A binder to the DinB-like domain-containing protein from Ktedonobacter has to cover exposed hydrophobic side chains while accommodating the charged ones around them. The site spans helices and the loop between them, offering tryptophan, leucine and alanine alongside several carboxylates and an arginine.

Target sequence: MFDTTRKEYLLSLIQSEHARLEALLQPLSQQQMLQSGVAGSWSIKDILAHLTWWEQAMISEIVHGIELDPGLQGEPWSTERANALTVEAKRSTPLAAILSEFTNSYSQIVNMLESLEEKDLASAELFEHLANNTGRHYAEHRQMIESWLSL

Starting binder, a 94-residue minibinder: MSRKKKRIIRSVIRILRLILLIYRAFAEVVDEEFREELDEIAEILERIIELFREILDSDDDDNDELLLELLLASETYTDRFFQLAEEYIEEKKQ

This is the structural model for those sequences.
């Protein structure tokens, strides 16, 4: 590791990917933001709601001091079912509200990550879990949006 | 109480809390009839979490029957939540 702490990695990645994602979305019309098919059946609006939900899940897990264990995999819990439900729950929410929620949630997770100490991130499992559901999650969906736009 | 048993309890609590986050998103947008059904399930899930927390706090090993009941209830009500929410979405596609 090149003198980069785990905390610095998490913050640097989510901040850079947020900025890249915002820049990517800035020139898009409302119609483009609502068009389905960007990731499976999801629109960009749906992707933002999905990112927001997982950030809120991470905030909840940090607040409750979770000891991560994959736990109950499969029936009846399924990440795929949860993703579908969380996106459907926001389907009728106006785009402007989704954008505001996305921005507010980003600010919340950055503040939460800044409050962590390196000892809190000593567990590689926790570190990877946070990375995969914050900055790497932004990067994954930013790449899907880029692919869709480069038709 | 064994470390393994505690990890199982904490893992289930984590999943139930994630389901409650999904519930909170749905409760804002569903009609009153679905909202009431979701609220009932959410109250039960919150009670299950409370009982799991009491087991963790007591650190007593004389809890196997209650633990089994809570694990079965967790599975049952998680499945009911998904089925109800998915049924609601399917009806709205009609």
């Amino acid at each position: 590791m090149f003198d980069t702490t785990r905390k610095e990695y998490l913050l640097s990645l989510i901040q850079s990917e947020h900025a890249r994602l915002e820049a990517l979305l800035q020139p898009l019309s409302q119609q483009q933001m609502l068009q389905s098919g960007v990731a499976g059946s999801w629109s960009i609006k749906d992707i933002l709601a999905h990112l927001t939900w997982w950030e809120q899940a991470m905030i909840s897990e940090i607040v409750h001091g979770i000891e991560l264990d994959p736990g109950l995999q499969g029936e009846p819990w399924s990440t795929e079912r949860a993703n579908a439900l969380t996106v459907e729950a926001k389907r009728s929410t106006p785009l402007a509200a989704i954008l505001s929620e996305f921005t507010n949630s980003y600010s919340q997770i950055v503040n939460m990550l800044e409050s962590l100490e390196e000892k809190d991130l000593a567990s590689a499992e926790l570190f990877e879990h946070l990375a995969n559901n914050t900055g790497r999650h932004y990067a994954e969906h930013r790449q899907m949006i880029e692919s869709w736009l480069s038709l | 109480m064994s470390r393994k048993k505690k990890r199982i309890i904490r893992s289930v609590i984590r999943i139930l809390r994630l389901i409650l986050l999904i519930y909170r998103a749905f409760a804002e947008v569903v009609d009153e009839e679905f909202r009431e059904e979701l609220d009932e399930i959410a109250e039960i899930l919150e009670r299950i979490i409370e009982l799991f927390r009491e087991i963790l706090d007591s650190d007593d090993d004389d809890n196997d029957e209650l633990l089994l009941e809570l694990l079965l209830a967790s599975e049952t009500y998680t499945d009911r939540f998904f089925q109800l929410a998915e049924e609601y979405i399917e009806e709205k596609k009609q």

All structures and binding outcomes here are computational estimates, and none has been measured. The binder meets the target through helices 1 and 3. Each round alters the template, the best design so far, and is judged against it.

The first round makes p.Phe82Leu in helix 3, where the phenylalanine rests against the target's Trp77, Arg81 and Leu85. Predicted binding is far weaker, and the template stands. The variant cannot be placed reliably on the target, so its contacts are unknown. Leucine is hydrophobic but smaller, and probably cannot replace the broad face of a ring.

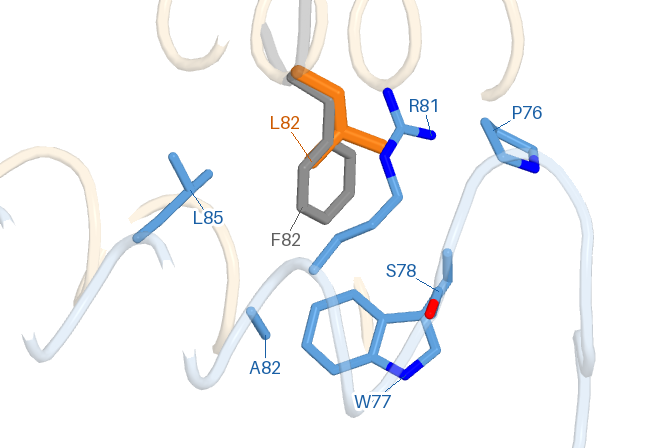
The p.Phe82Leu variant is laid onto the earlier pose near target Trp77, Arg81 and Leu85, with the old side chain gray, the new one orange and target residues blue. Throughout, dashed lines are the polar contacts of just the one model drawn; some don't hold up in repeat predictions, and the text doesn't count them.

Round 2 tests p.Ser11Asp in helix 1, at a serine that only grazes Asp69, Gly71 and Leu72 of the target loop. The design ranks worse and is dropped. The new carboxylate lies against the target's Asp69, so repulsion between like charges is the likely cost.

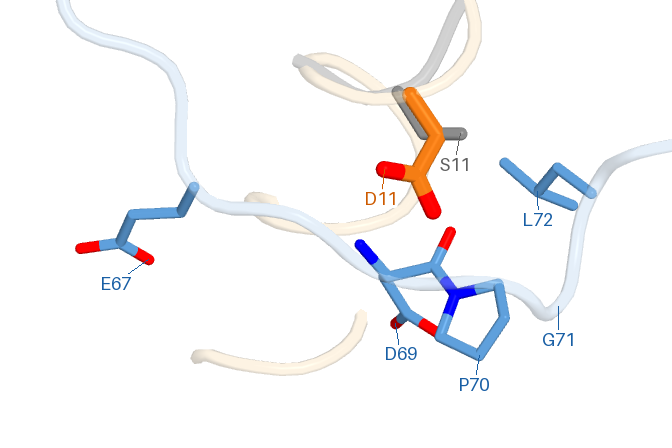
The p.Ser11Asp substitution is shown with target Asp69, Gly71 and Leu72.

One turn along the helix, p.Ile15Gln replaces an isoleucine touching the target's Trp77. The predicted effect is positive, and this design becomes the template. Glutamine keeps the tryptophan contact. Binder Arg7, Arg14 and Arg17 gain contacts with target Pro70, Leu72 and Ile66, respectively, while binder Arg10 loses its salt bridge to target Glu67. A flexible side chain with a polar tip may let the helix settle more comfortably along the loop.

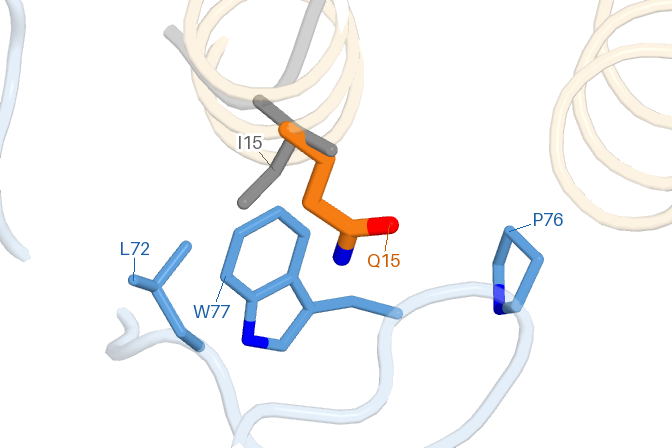
The p.Ile15Gln substitution is shown with target Leu72, Pro76 and Trp77.

Round 4 introduces p.Ile89Asp in helix 3, where the isoleucine leans on the target's Glu88. The variant is a far poorer predicted binder and is discarded. Aspartate puts a negative charge close to that glutamate, and binder Gln15 and Leu18 lose contacts with target Trp77 and Leu72. Repulsion probably combines with the loss of nonpolar surface to unsettle the interface.

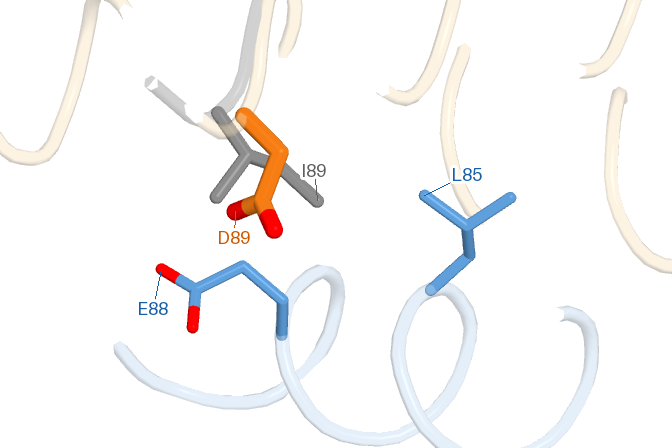
The p.Ile89Asp substitution is shown with target Leu85 and Glu88.

Next comes p.Leu18Gln/p.Phe26Ser/p.Glu75Met. In the template, Leu18 touches the target's Leu72 and Trp77, Phe26 its Leu85 and Ala89, and Glu75 its Pro76. This design ranks far worse and goes no further. The binder adopts a different pose, in which Gln18 and Ser26 have no lasting contacts and Met75 meets another patch, including target Tyr9, Phe127 and Arg136. Making two hydrophobic contact residues polar plausibly undermines the original pose, although the three effects cannot be separated.

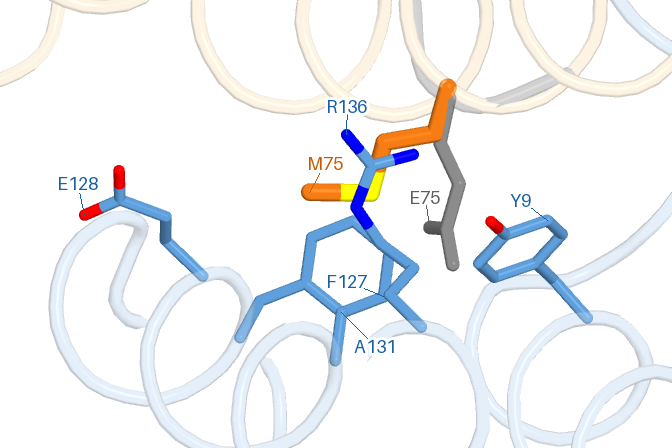
With the old binder laid onto the new pose, p.Glu75Met is shown near target Tyr9, Phe127, Glu128, Ala131 and Arg136.

Round 6 combines p.Arg10Tyr/p.Gln15Thr/p.Phe26Met, at residues touching the target's Glu67, its Trp77, and its Leu85 and Ala89, respectively. By the model, the variant is less likely to bind, so the template is kept. Tyr10 and Thr15 retain their partners, but Met26 reaches only Leu85. The binder also loses the salt bridge from Arg7 to target Asp69 and its contacts with target Ile66. A looser hold on the loop may be responsible, but no single substitution can be blamed.

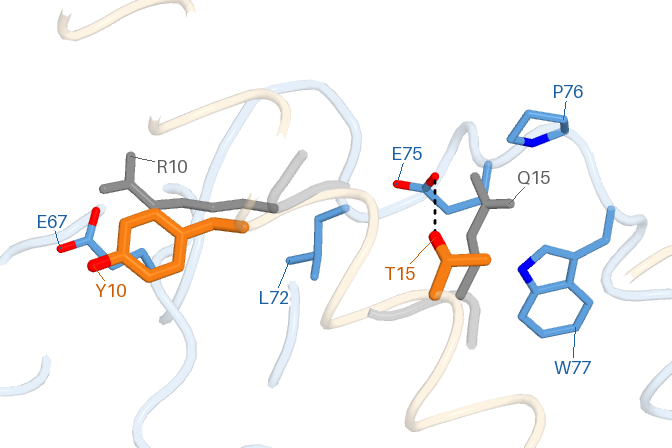
The p.Gln15Thr and p.Arg10Tyr substitutions are shown with target Glu67, Leu72 and Trp77.

In round 7, p.Ile19Thr alters another helix 1 residue that contacts the target's Trp77. The ranking is essentially unchanged, and the template stays. The smaller, more polar threonine only brushes the tryptophan, which suggests that this particular contact contributes little.

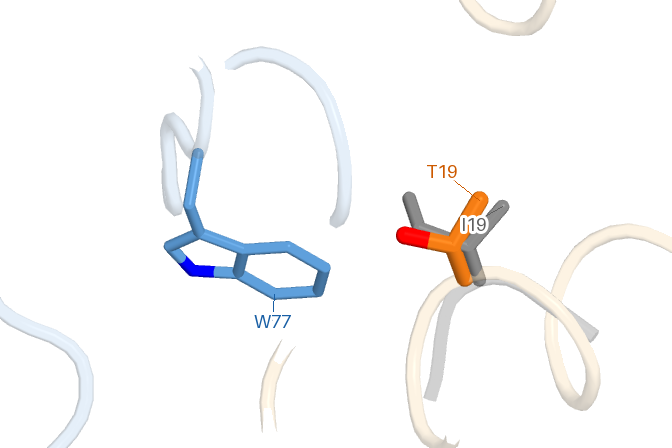
The p.Ile19Thr substitution is shown with target Trp77.

Round 8 revisits the same isoleucine and its contact with target Trp77, using p.Ile19Leu. The predicted effect is neutral, and the substitution is not adopted. Leucine maintains the contact. Together with the threonine result, this implies that position 19 tolerates modest changes in shape and polarity.

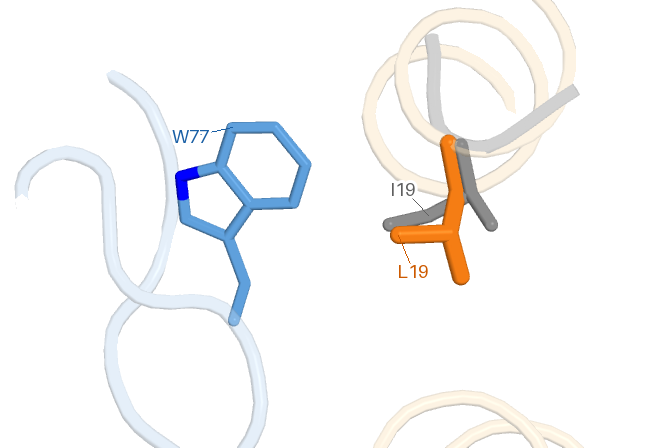
The p.Ile19Leu substitution is shown with target Trp77.

Round 9 brings together p.Arg7Lys/p.Arg17Phe/p.Asp79Glu. Arg7 pairs with the target's Asp69 and touches its Pro70, Arg17 touches its Ile66, and Asp79 forms a salt bridge with its Arg81. Predicted binding is stronger, and all three substitutions enter the template. Lys7 and Glu79 preserve the existing charge pairs, while Phe17 spreads across target Ser60, Glu61, His64 and Ile66. The ring's wider coverage is an attractive explanation, since the other substitutions are conservative, but it is not tested alone.

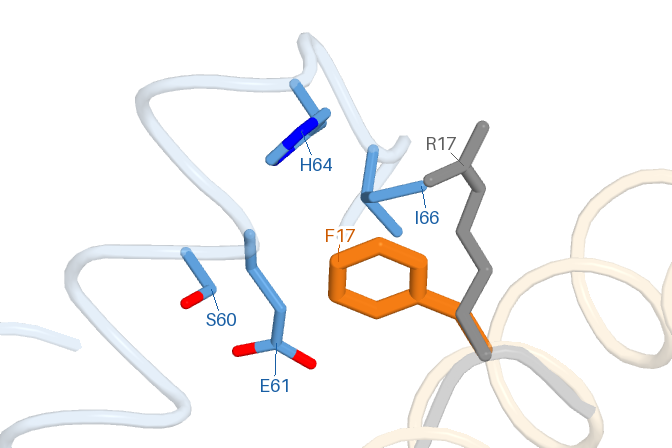
The p.Arg17Phe substitution is shown with target Ser60, Glu61, His64 and Ile66.

The next variant is p.Ala25Pro/p.Phe26Met/p.Ile89Val. Ala25 lies just within reach of the target's Trp53 and Ala89, Phe26 covers its Leu85 and Ala89, and Ile89 meets its Leu85 and Glu88. The design ranks about level with the template, which is retained. Pro25 makes no persistent contact, Met26 keeps only Leu85, and Val89 keeps only Glu88. This end of the interface seems to accept some trimming when the side chains stay nonpolar, although proline is generally a risk within a helix.

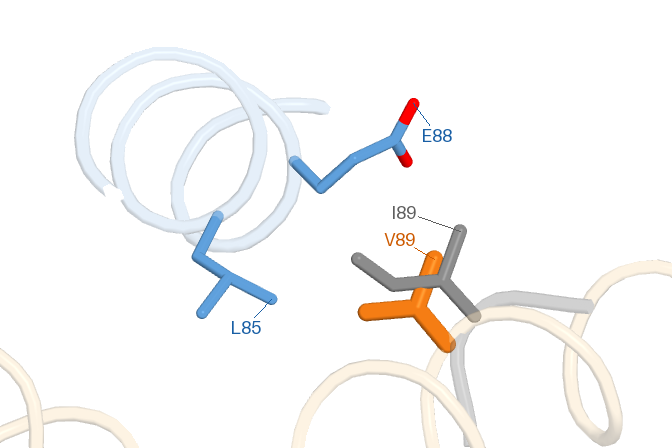
The p.Ile89Val substitution is shown with target Leu85 and Glu88.

Round 11 makes p.Leu21Met in helix 1, opposite the target's Ala57 and Ser60. Predicted binding hardly moves, and leucine stays. Methionine keeps both contacts and also reaches target Trp53. Its greater flexibility may offset the added contact, as touching more residues need not mean a better fit.

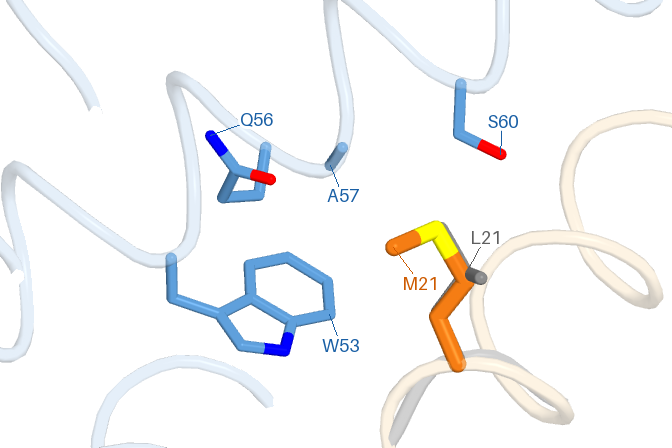
The p.Leu21Met substitution is shown with target Trp53, Ala57 and Ser60.

Round 12 applies p.Arg53Asn/p.Glu75Asp/p.Phe82Lys. Arg53, in helix 2, skims the target's His64 and Ile66, Glu75 touches its Pro76, and Phe82 sits among its Trp77, Arg81 and Leu85. The predicted effect is strongly negative, and the variant is set aside. The pose shifts, Asn53 and Asp75 have no stable contacts, and Lys82 retains only Trp77. Given the first round, loss of the ring is the leading suspect, perhaps aggravated by a positive charge near target Arg81, though the other substitutions may contribute.

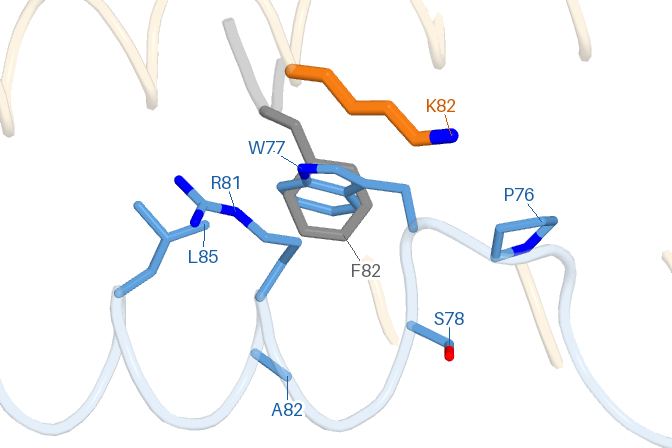
The p.Phe82Lys substitution is shown with target Trp77, Arg81 and Leu85.

In p.Phe26His/p.Phe81Ile/p.Glu86Met, the outgoing Phe26 contacts the target's Leu85 and Ala89, Phe81 is marginally in touch with its Leu85, and Glu86 forms a salt bridge to its Arg81. The result is a poorer predicted binder, leaving the template in place. His26 keeps both partners and adds a hydrogen bond to the backbone of Leu85. Ile81 has no regular contact, and Met86 trades the salt bridge for contact with Leu85. The lost charge pair or the more polar ring could explain the decline, and the new hydrogen bond evidently does not compensate.

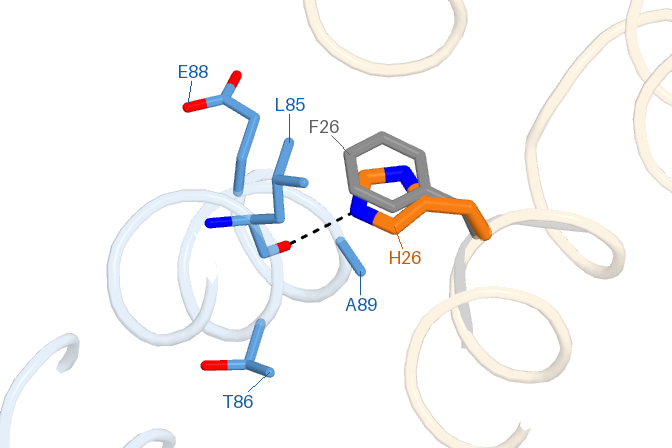
The p.Phe26His substitution is shown with target Leu85, Thr86, Glu88 and Ala89.

Round 14 makes p.Phe82Ile alone, again replacing the ring that meets target Trp77, Arg81 and Leu85. The design ranks worse and is not kept. Isoleucine touches the same residues, but across the interface binder Lys7 loses its salt bridge to target Asp69, and binder Arg14 loses its hold on target Leu68 and Leu72. As with leucine, a smaller aliphatic side chain probably fills the space less well, here with effects that extend to helix 1.

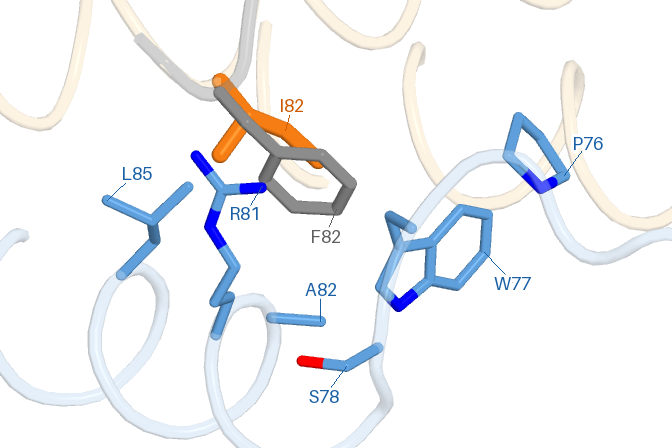
The p.Phe82Ile substitution is shown with target Trp77, Arg81 and Leu85.

Round 15 tests p.Lys7Met/p.Phe17Trp/p.Phe26Ile. Lys7 engages the target's Asp69 and Pro70, Phe17 its Ser60, Glu61, His64 and Ile66, and Phe26 its Leu85 and Ala89. By the model, the variant is about as likely to bind as the template, which remains. Met7 leaves the loop and Ile26 touches only Leu85, while Trp17 stays against His64 and Ile66 and forms a hydrogen bond to Ser60. Either gains and losses cancel, or each substitution matters little.

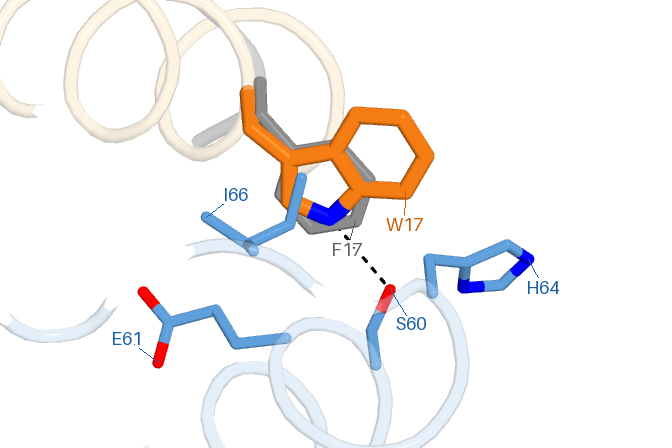
The p.Phe17Trp substitution is shown with target Ser60, Glu61, His64 and Ile66.

The best design is therefore the one from round 9, carrying p.Arg7Lys/p.Ile15Gln/p.Arg17Phe/p.Asp79Glu. It ranks far better than the start, and its interface is predicted with confidence.

Final binder sequence: MSRKKKKIIRSVIRQLFLILLIYRAFAEVVDEEFREELDEIAEILERIIELFREILDSDDDDNDELLLELLLASETYTERFFQLAEEYIEEKKQ

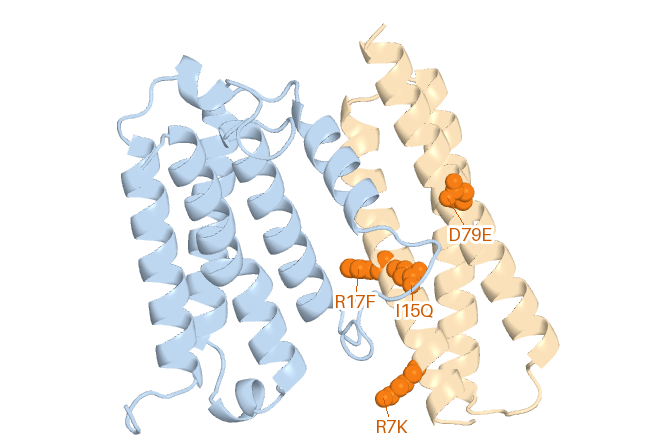
The final complex is shown with the target pale blue, the binder pale orange and the side chains that differ from the start as orange spheres.

The predictions favor a hydrophobic center built around the target's Trp77 and Leu85. Phenylalanine at binder position 82 is the clearest preference, since even other hydrophobic residues fall short. Binder Leu18 and Ile22 complete this center, though Leu18 is changed only in combination and Ile22 never. Glutamine is favored over isoleucine at binder position 15, and in the final model it touches target Trp77 and hydrogen bonds to the backbone of target Gln73. An aromatic ring at position 17 appears to suit the surface around target His64 and Ile66, on evidence from combined substitutions. Positions 19 and 21 allow some variation, and 26 and 89 seem best kept nonpolar.

Around the rim, the favored design pairs binder Lys7 and Arg14 with target Asp69 and Glu61, and binder Glu79 and Glu86 with target Arg81, although the Lys7 pair may be dispensable. The predictions argue against acidic residues at binder positions 11 and 89, which face target Asp69 and Glu88, and against exchanging the central hydrophobic side chains for polar ones.